Side-chain edits in a minibinder against a Paenibacillus response regulator domain

The target was a response regulatory domain-containing protein from Paenibacillus, possibly a single domain of the full protein.

Target sequence: MKAILIDDELLALSYLEFQLLKMDHSILEIISKLTNPYDAIELVKHTKVDIAFIDIELPEINGIELAERLLEYNPDLKVVFITANQEYAVESFDLNAIDYIVKPIRFERLSKTMHRISEVIPSM

The starting design was a minibinder of 68 residues: NEEESEEERRLSRQAIRLLREYYEEREEHEGFGFDEEAFKKFLRDAIEIARDHGAERLVRMLEEILEQ

The site on the target comprised a helical stretch including Leu10, Leu11, Tyr15, Phe18 and Lys22, with Glu9 just before it, and a second segment running from Pro104 to Glu108. All structures and effects reported here were computed, and none was measured. Each design was made by editing the current lead, initially the starting design, and was compared with it.

The first design carried Leu11Asp in the binder's first helix, where the leucine had rested against the target's own Leu11. It was predicted to be a far poorer binder than the current lead. No reliable pose emerged, probably because a carboxylate is costly to bury against a hydrocarbon side chain.

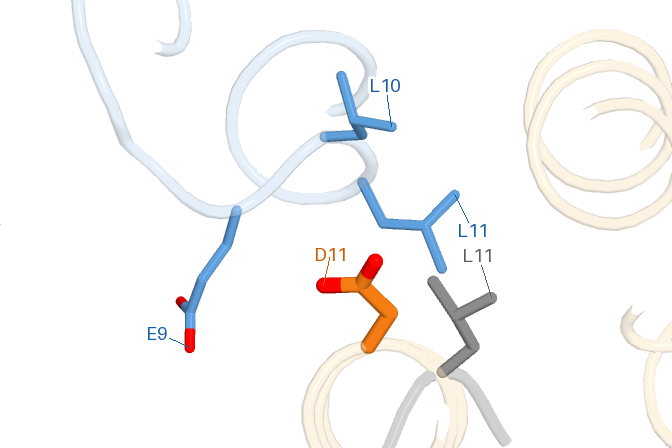
Leu11Asp near the target's Glu9, Leu10 and Leu11, with the old side chain in gray, the new one in orange and target residues in blue. In every panel, a dashed line is a polar contact in that particular model; the text follows the consensus of the predictions, so the two can differ.

The second design combined Glu25Gln and Phe42Met. Glu25 had lain against the target's Arg106 and Phe107, hydrogen-bonding to the latter's backbone, while Phe42, in the second helix, had covered the target's Ser14, Tyr15 and Phe18. The pair was computed to be strongly unfavorable. The binder could not be placed with confidence, and the loss of either the charge or the aromatic ring may have been responsible.

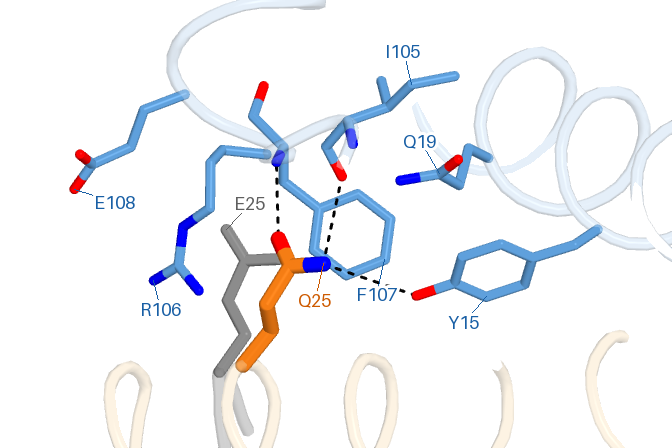
Glu25Gln beside the target's Arg106, Phe107 and Glu108.

Phe34Arg and Ile49Arg came next. Phe34, in the loop after the first helix, had touched the target's Lys22, and Ile49, in the second helix, had met the target's Leu10 and Leu11. Together the edits were predicted to hinder binding severely. The pose was uncertain, although a long, charged side chain seemed an unlikely partner for two leucines.

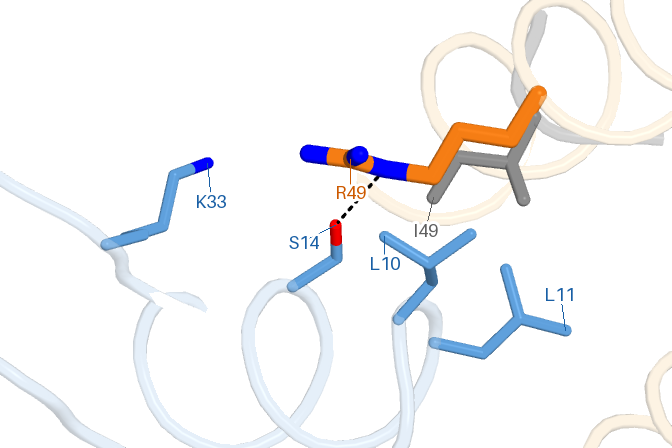
Ile49Arg with the target's Leu10, Leu11, Ser14 and Lys33.

Phe34Arg was then paired with Ala46Arg, at a second-helix position that had only grazed the target's Leu11. Predicted affinity was greatly reduced, and no dependable pose resulted. There may have been no room for arginine at position 46, but the two edits were not separated.

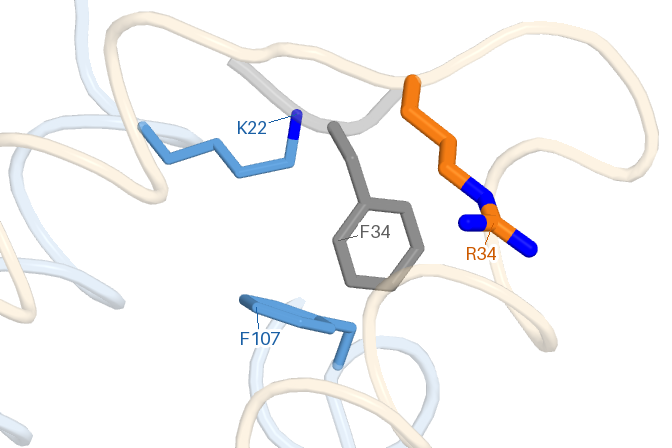
Phe34Arg, laid onto the current lead's pose, near the target's Lys22 and Phe107.

The fifth design introduced Glu28Lys and Gly33Leu. Glu28 had formed a salt bridge with the target's Arg106, and Gly33 had brushed the target's Lys22. This design was expected to bind on par with the current lead and was not retained. Lys28 placed a like charge near Arg106, but Leu33 made a backbone hydrogen bond to Lys22 and the binder's Phe32 reached the target's Phe107, so gains may have offset the loss.

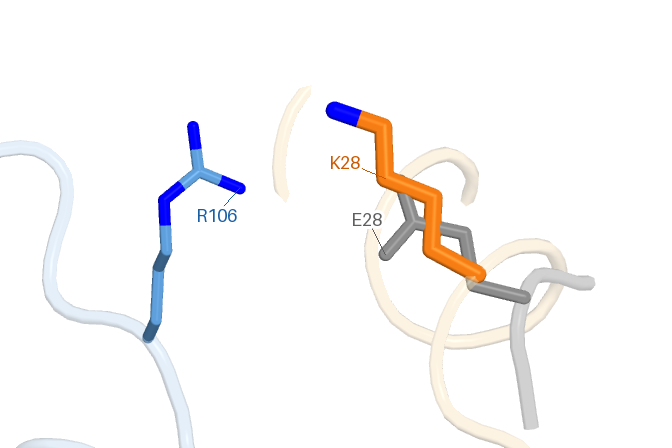
Glu28Lys next to the target's Arg106.

Leu11Ile and Ile49Ser altered two binder residues that had both contacted the target's Leu11, with Ile49 also touching its Leu10. The modelled effect was strongly unfavorable, and no trustworthy pose was found. A differently branched side chain and a small polar one could each have loosened this hydrophobic cluster.

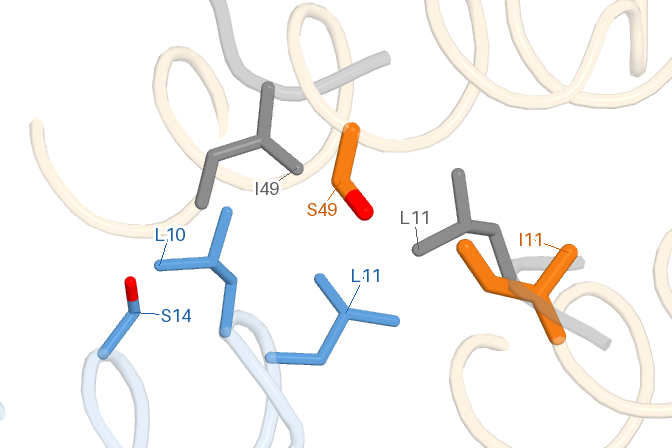
Ile49Ser and Leu11Ile around the target's Leu10, Leu11 and Ser14.

Leu18Gln replaced a first-helix residue that had sat against the target's Leu11 and Tyr15. The edit was predicted to hinder binding. The pose became uncertain, plausibly because a polar amide suited this largely nonpolar surface less well than leucine.

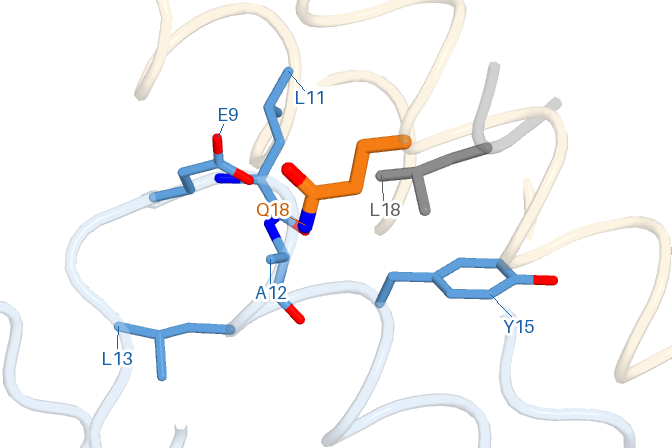
Leu18Gln, laid onto the current lead's pose, near the target's Leu11, Ala12 and Tyr15.

The eighth design joined Glu28Lys to Lys41Glu. Glu28 had paired with the target's Arg106, and Lys41 with its Glu17, while also lying near its Lys33. Computed affinity was reduced, and no reliable pose was obtained. Reversing both charges presumably turned two attractions into repulsions.

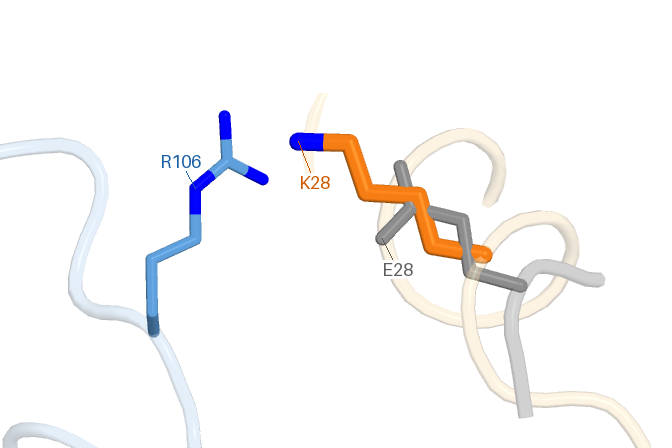
Glu28Lys and the target's Arg106.

Ile49Arg was next made alone, removing the isoleucine that had met the target's Leu10 and Leu11. The design was predicted to bind far more poorly than the current lead, and it lacked a dependable pose. This edit was thus sufficient to account for the third design's result, suggesting that the leucine pair needed a nonpolar partner.

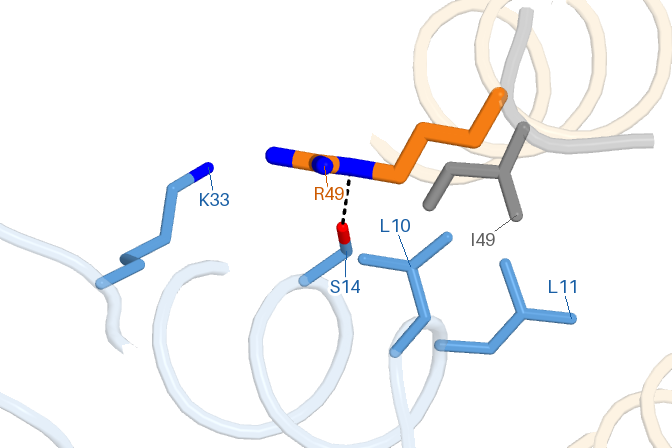
Ile49Arg facing the target's Leu10, Leu11 and Ser14.

The tenth design carried Glu21Asn and Phe39Trp. Glu21, in the first helix, had leaned on the target's Pro104, and Phe39, in the second, on its Phe18. The combination was computed to be strongly favorable and became the current lead. Asn21 kept the Pro104 contact and hydrogen-bonded to the target's Tyr15 and Ile105 backbone, while Trp39 stayed on Phe18. The binder's Arg10 replaced its Arg17 as the salt-bridge partner of the target's Glu9, and its Glu25 reached the backbone of the target's Glu108. A short amide that both donates and accepts hydrogen bonds may have fitted better, though the larger ring could also have contributed.

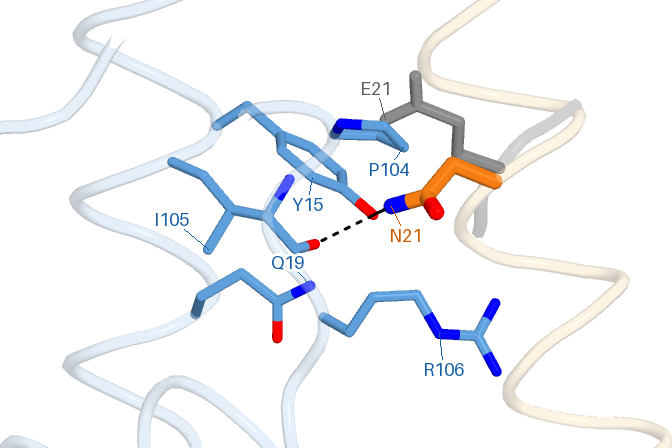
Glu21Asn among the target's Tyr15, Pro104 and Ile105.

Ala38Leu enlarged a second-helix residue that had touched only the target's Phe18. It was predicted to help binding and was carried forward. Leu38 contacted the target's Phe18, Leu21 and Lys22, and the binder's Gly33 gained a backbone hydrogen bond to Lys22. The leucine probably covered nonpolar surface that alanine was too short to reach.

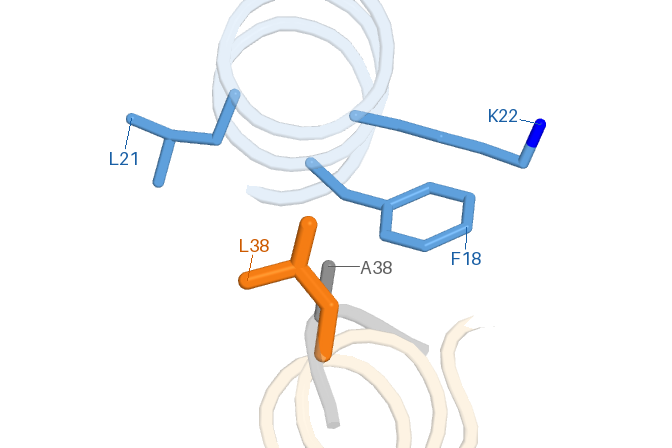
Ala38Leu with the target's Phe18, Leu21 and Lys22.

Gln14Leu and Glu25Asp followed, both in the first helix. Gln14 had touched the target's Glu9 and Leu11 and hydrogen-bonded to Glu9. Glu25 had lain along the target's Arg106 and Phe107, bonding to the backbone of Phe107 and Glu108. Predicted affinity improved, and this design became the current lead. Leu14 kept both neighbors without the hydrogen bond, while Asp25 gave up the Glu108 bond and formed a salt bridge with Arg106. The binder's Glu24 also paired with Arg106, its His29 met Phe107, and its Tyr22 made a backbone hydrogen bond with the target's Tyr15. Better nonpolar packing, a better placed carboxylate, or both could explain the gain.

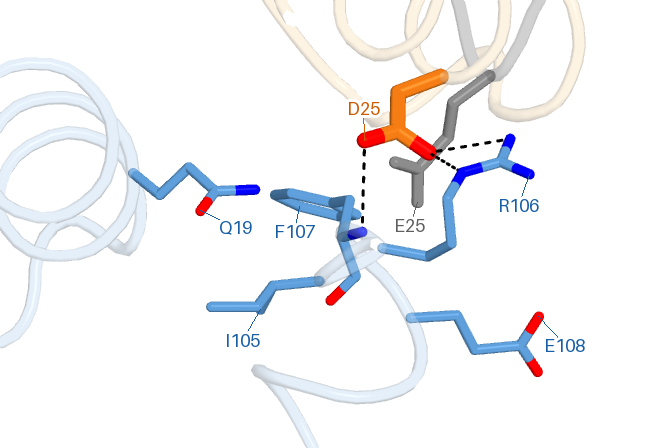
Glu25Asp beside the target's Arg106, Phe107 and Glu108.

The thirteenth design combined Phe32Arg and Leu38Asp. Phe32, in the loop, had rested on the target's Lys22 and Phe107 with a backbone hydrogen bond to Lys22, and Leu38 had spanned the target's Phe18, Leu21 and Lys22. The design was expected to be a much poorer binder than the current lead. Arg32 made no lasting contact, Asp38 retained only Phe18, and salt bridges from the binder's Asp25 and Lys41 disappeared. Charged groups apparently could not replace the hydrophobic cover at this end of the site.

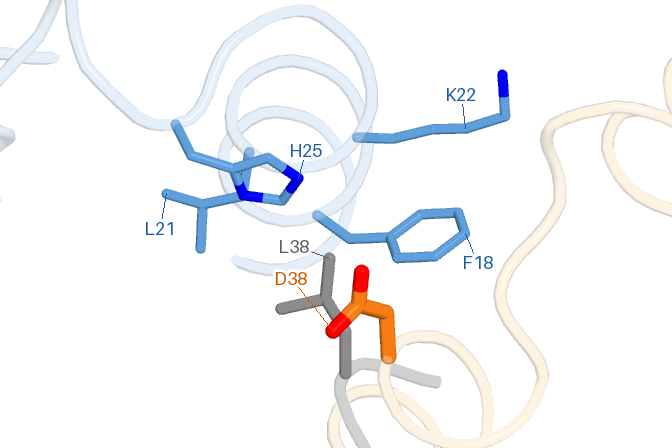
Leu38Asp near the target's Phe18, Leu21 and Lys22.

Arg20Gln and Asp45Ala changed one residue with no persistent target contact and another that had sat near the like charge of the target's Glu17. No appreciable effect was predicted, and the current lead stood. Ala45 just reached the target's Ser14, and the binder's Lys41 lost its salt bridge to Glu17, which may have cancelled any relief of repulsion.

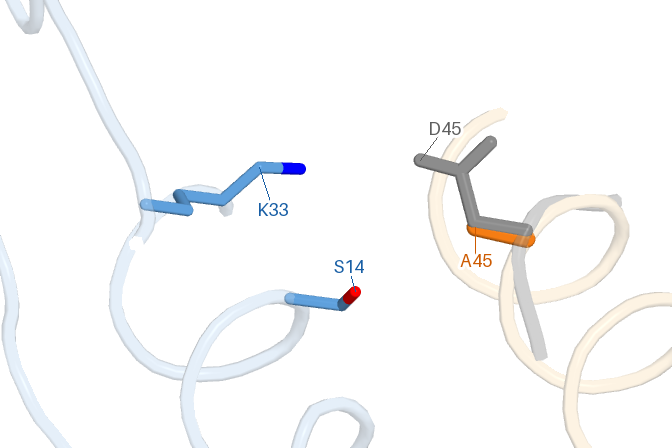
Asp45Ala with the target's Ser14 and Lys33.

His29Leu and Phe34Arg both lay in the loop, where His29 had contacted the target's Phe107 and Phe34 by now scarcely touched its Lys22. The pair was predicted to help binding and was adopted. Leu29 remained on Phe107, whereas Arg34 had no stable target contact. The binder's Phe32 and Trp39 gained contacts with the target's Phe18 and Tyr15, respectively, although its Gly33 hydrogen bond and Lys41 salt bridge were lost. Leucine may have suited the aromatic ring better than histidine did. The tolerance of Arg34 here also pointed to Ala46Arg as the likelier problem in the fourth design.

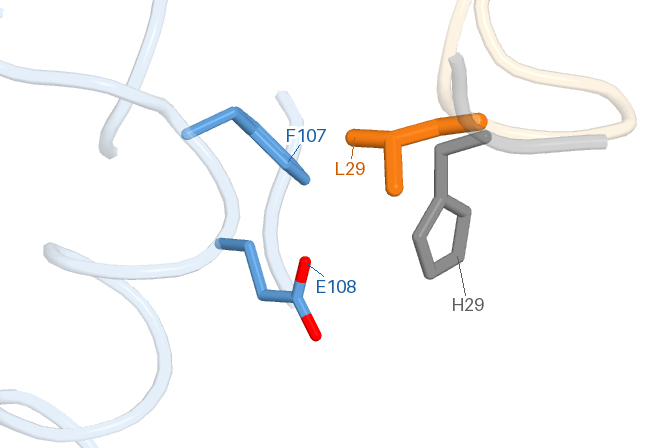
His29Leu beside the target's Phe107 and Glu108.

Asp25Glu and Leu29His restored two starting residues. Asp25 had formed a salt bridge with the target's Arg106 and a hydrogen bond to its Phe107 backbone, and both residues had touched Phe107. Modelled affinity was reduced. Glu25 kept the hydrogen bond but not the salt bridge, His29 left Phe107 and only skimmed the target's Glu108, and the binder's Phe32 lost the target's Phe18. This supported the shorter acid and the leucine as a pair, without distinguishing between them.

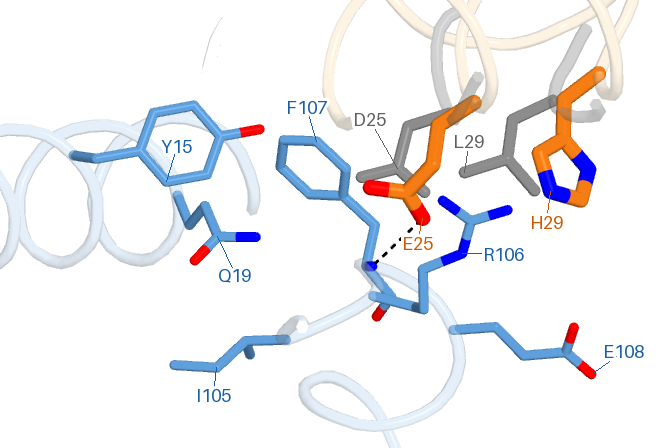
Asp25Glu and Leu29His near the target's Arg106, Phe107 and Glu108.

Tyr22Met and Phe42Tyr changed an aromatic residue in each of the two helices. Tyr22 had lain against the target's Tyr15 and Phe18, with a backbone hydrogen bond involving Tyr15, and Phe42 had covered the target's Leu11, Ser14, Tyr15 and Phe18. The design was predicted to bind far more poorly than the current lead. No credible pose remained, perhaps because one ring was lost or because a hydroxyl was forced into a snug contact.

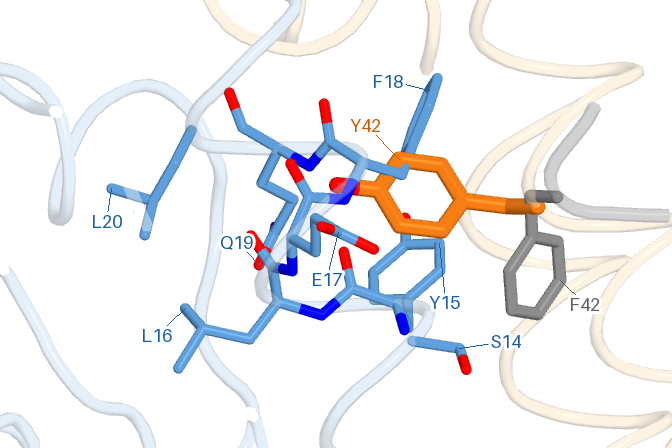
Phe42Tyr, laid onto the current lead's pose, near the target's Ser14, Tyr15 and Phe18.

The best design overall was the fifteenth, which carried Gln14Leu, Glu21Asn, Glu25Asp, His29Leu, Phe34Arg, Ala38Leu and Phe39Trp. It was predicted to bind far better than the starting design, and its interface was modelled with confidence.

Final sequence: NEEESEEERRLSRLAIRLLRNYYEDREELEGFGRDEELWKKFLRDAIEIARDHGAERLVRMLEEILEQ

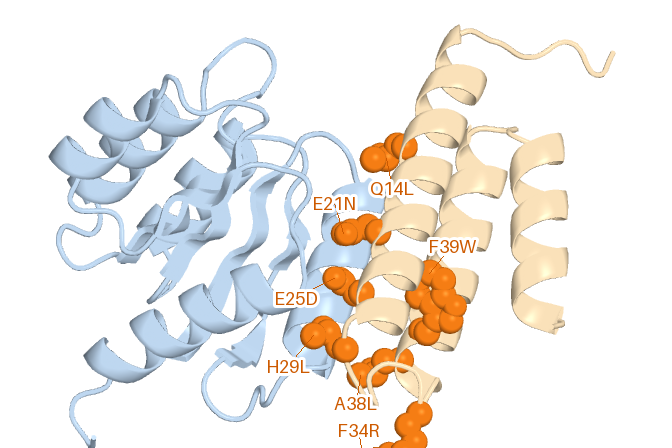
The final complex, with the target in pale blue, the binder in pale orange and the side chains that differ from the start as orange spheres.

Taken together, the predictions favored a broad hydrophobic face with polar contacts along one side. Around the target's Leu10, Leu11 and Tyr15, they favored aliphatic residues at binder positions 11, 18 and 49, each supported by a single edit, with leucine also accommodated at 14. Over the target's Tyr15 and Phe18, they favored the aromatic set of Tyr22, Trp39 and Phe42, extended by Leu38 toward the target's Leu21 and Lys22 and by Leu29 and Phe32 onto its Phe107. Along the target's Ile105 to Phe107, they favored short polar side chains, Asn21 and Asp25, with the binder's Glu24 and Glu28 adding negative charge around Arg106. Most of these preferences rested on paired edits and were correspondingly less certain. The predictions argued against charged or polar residues within the hydrophobic face, against reversing the charges at binder positions 28 and 41 together and, more tentatively, against arginine at 46 or any replacement of Phe42.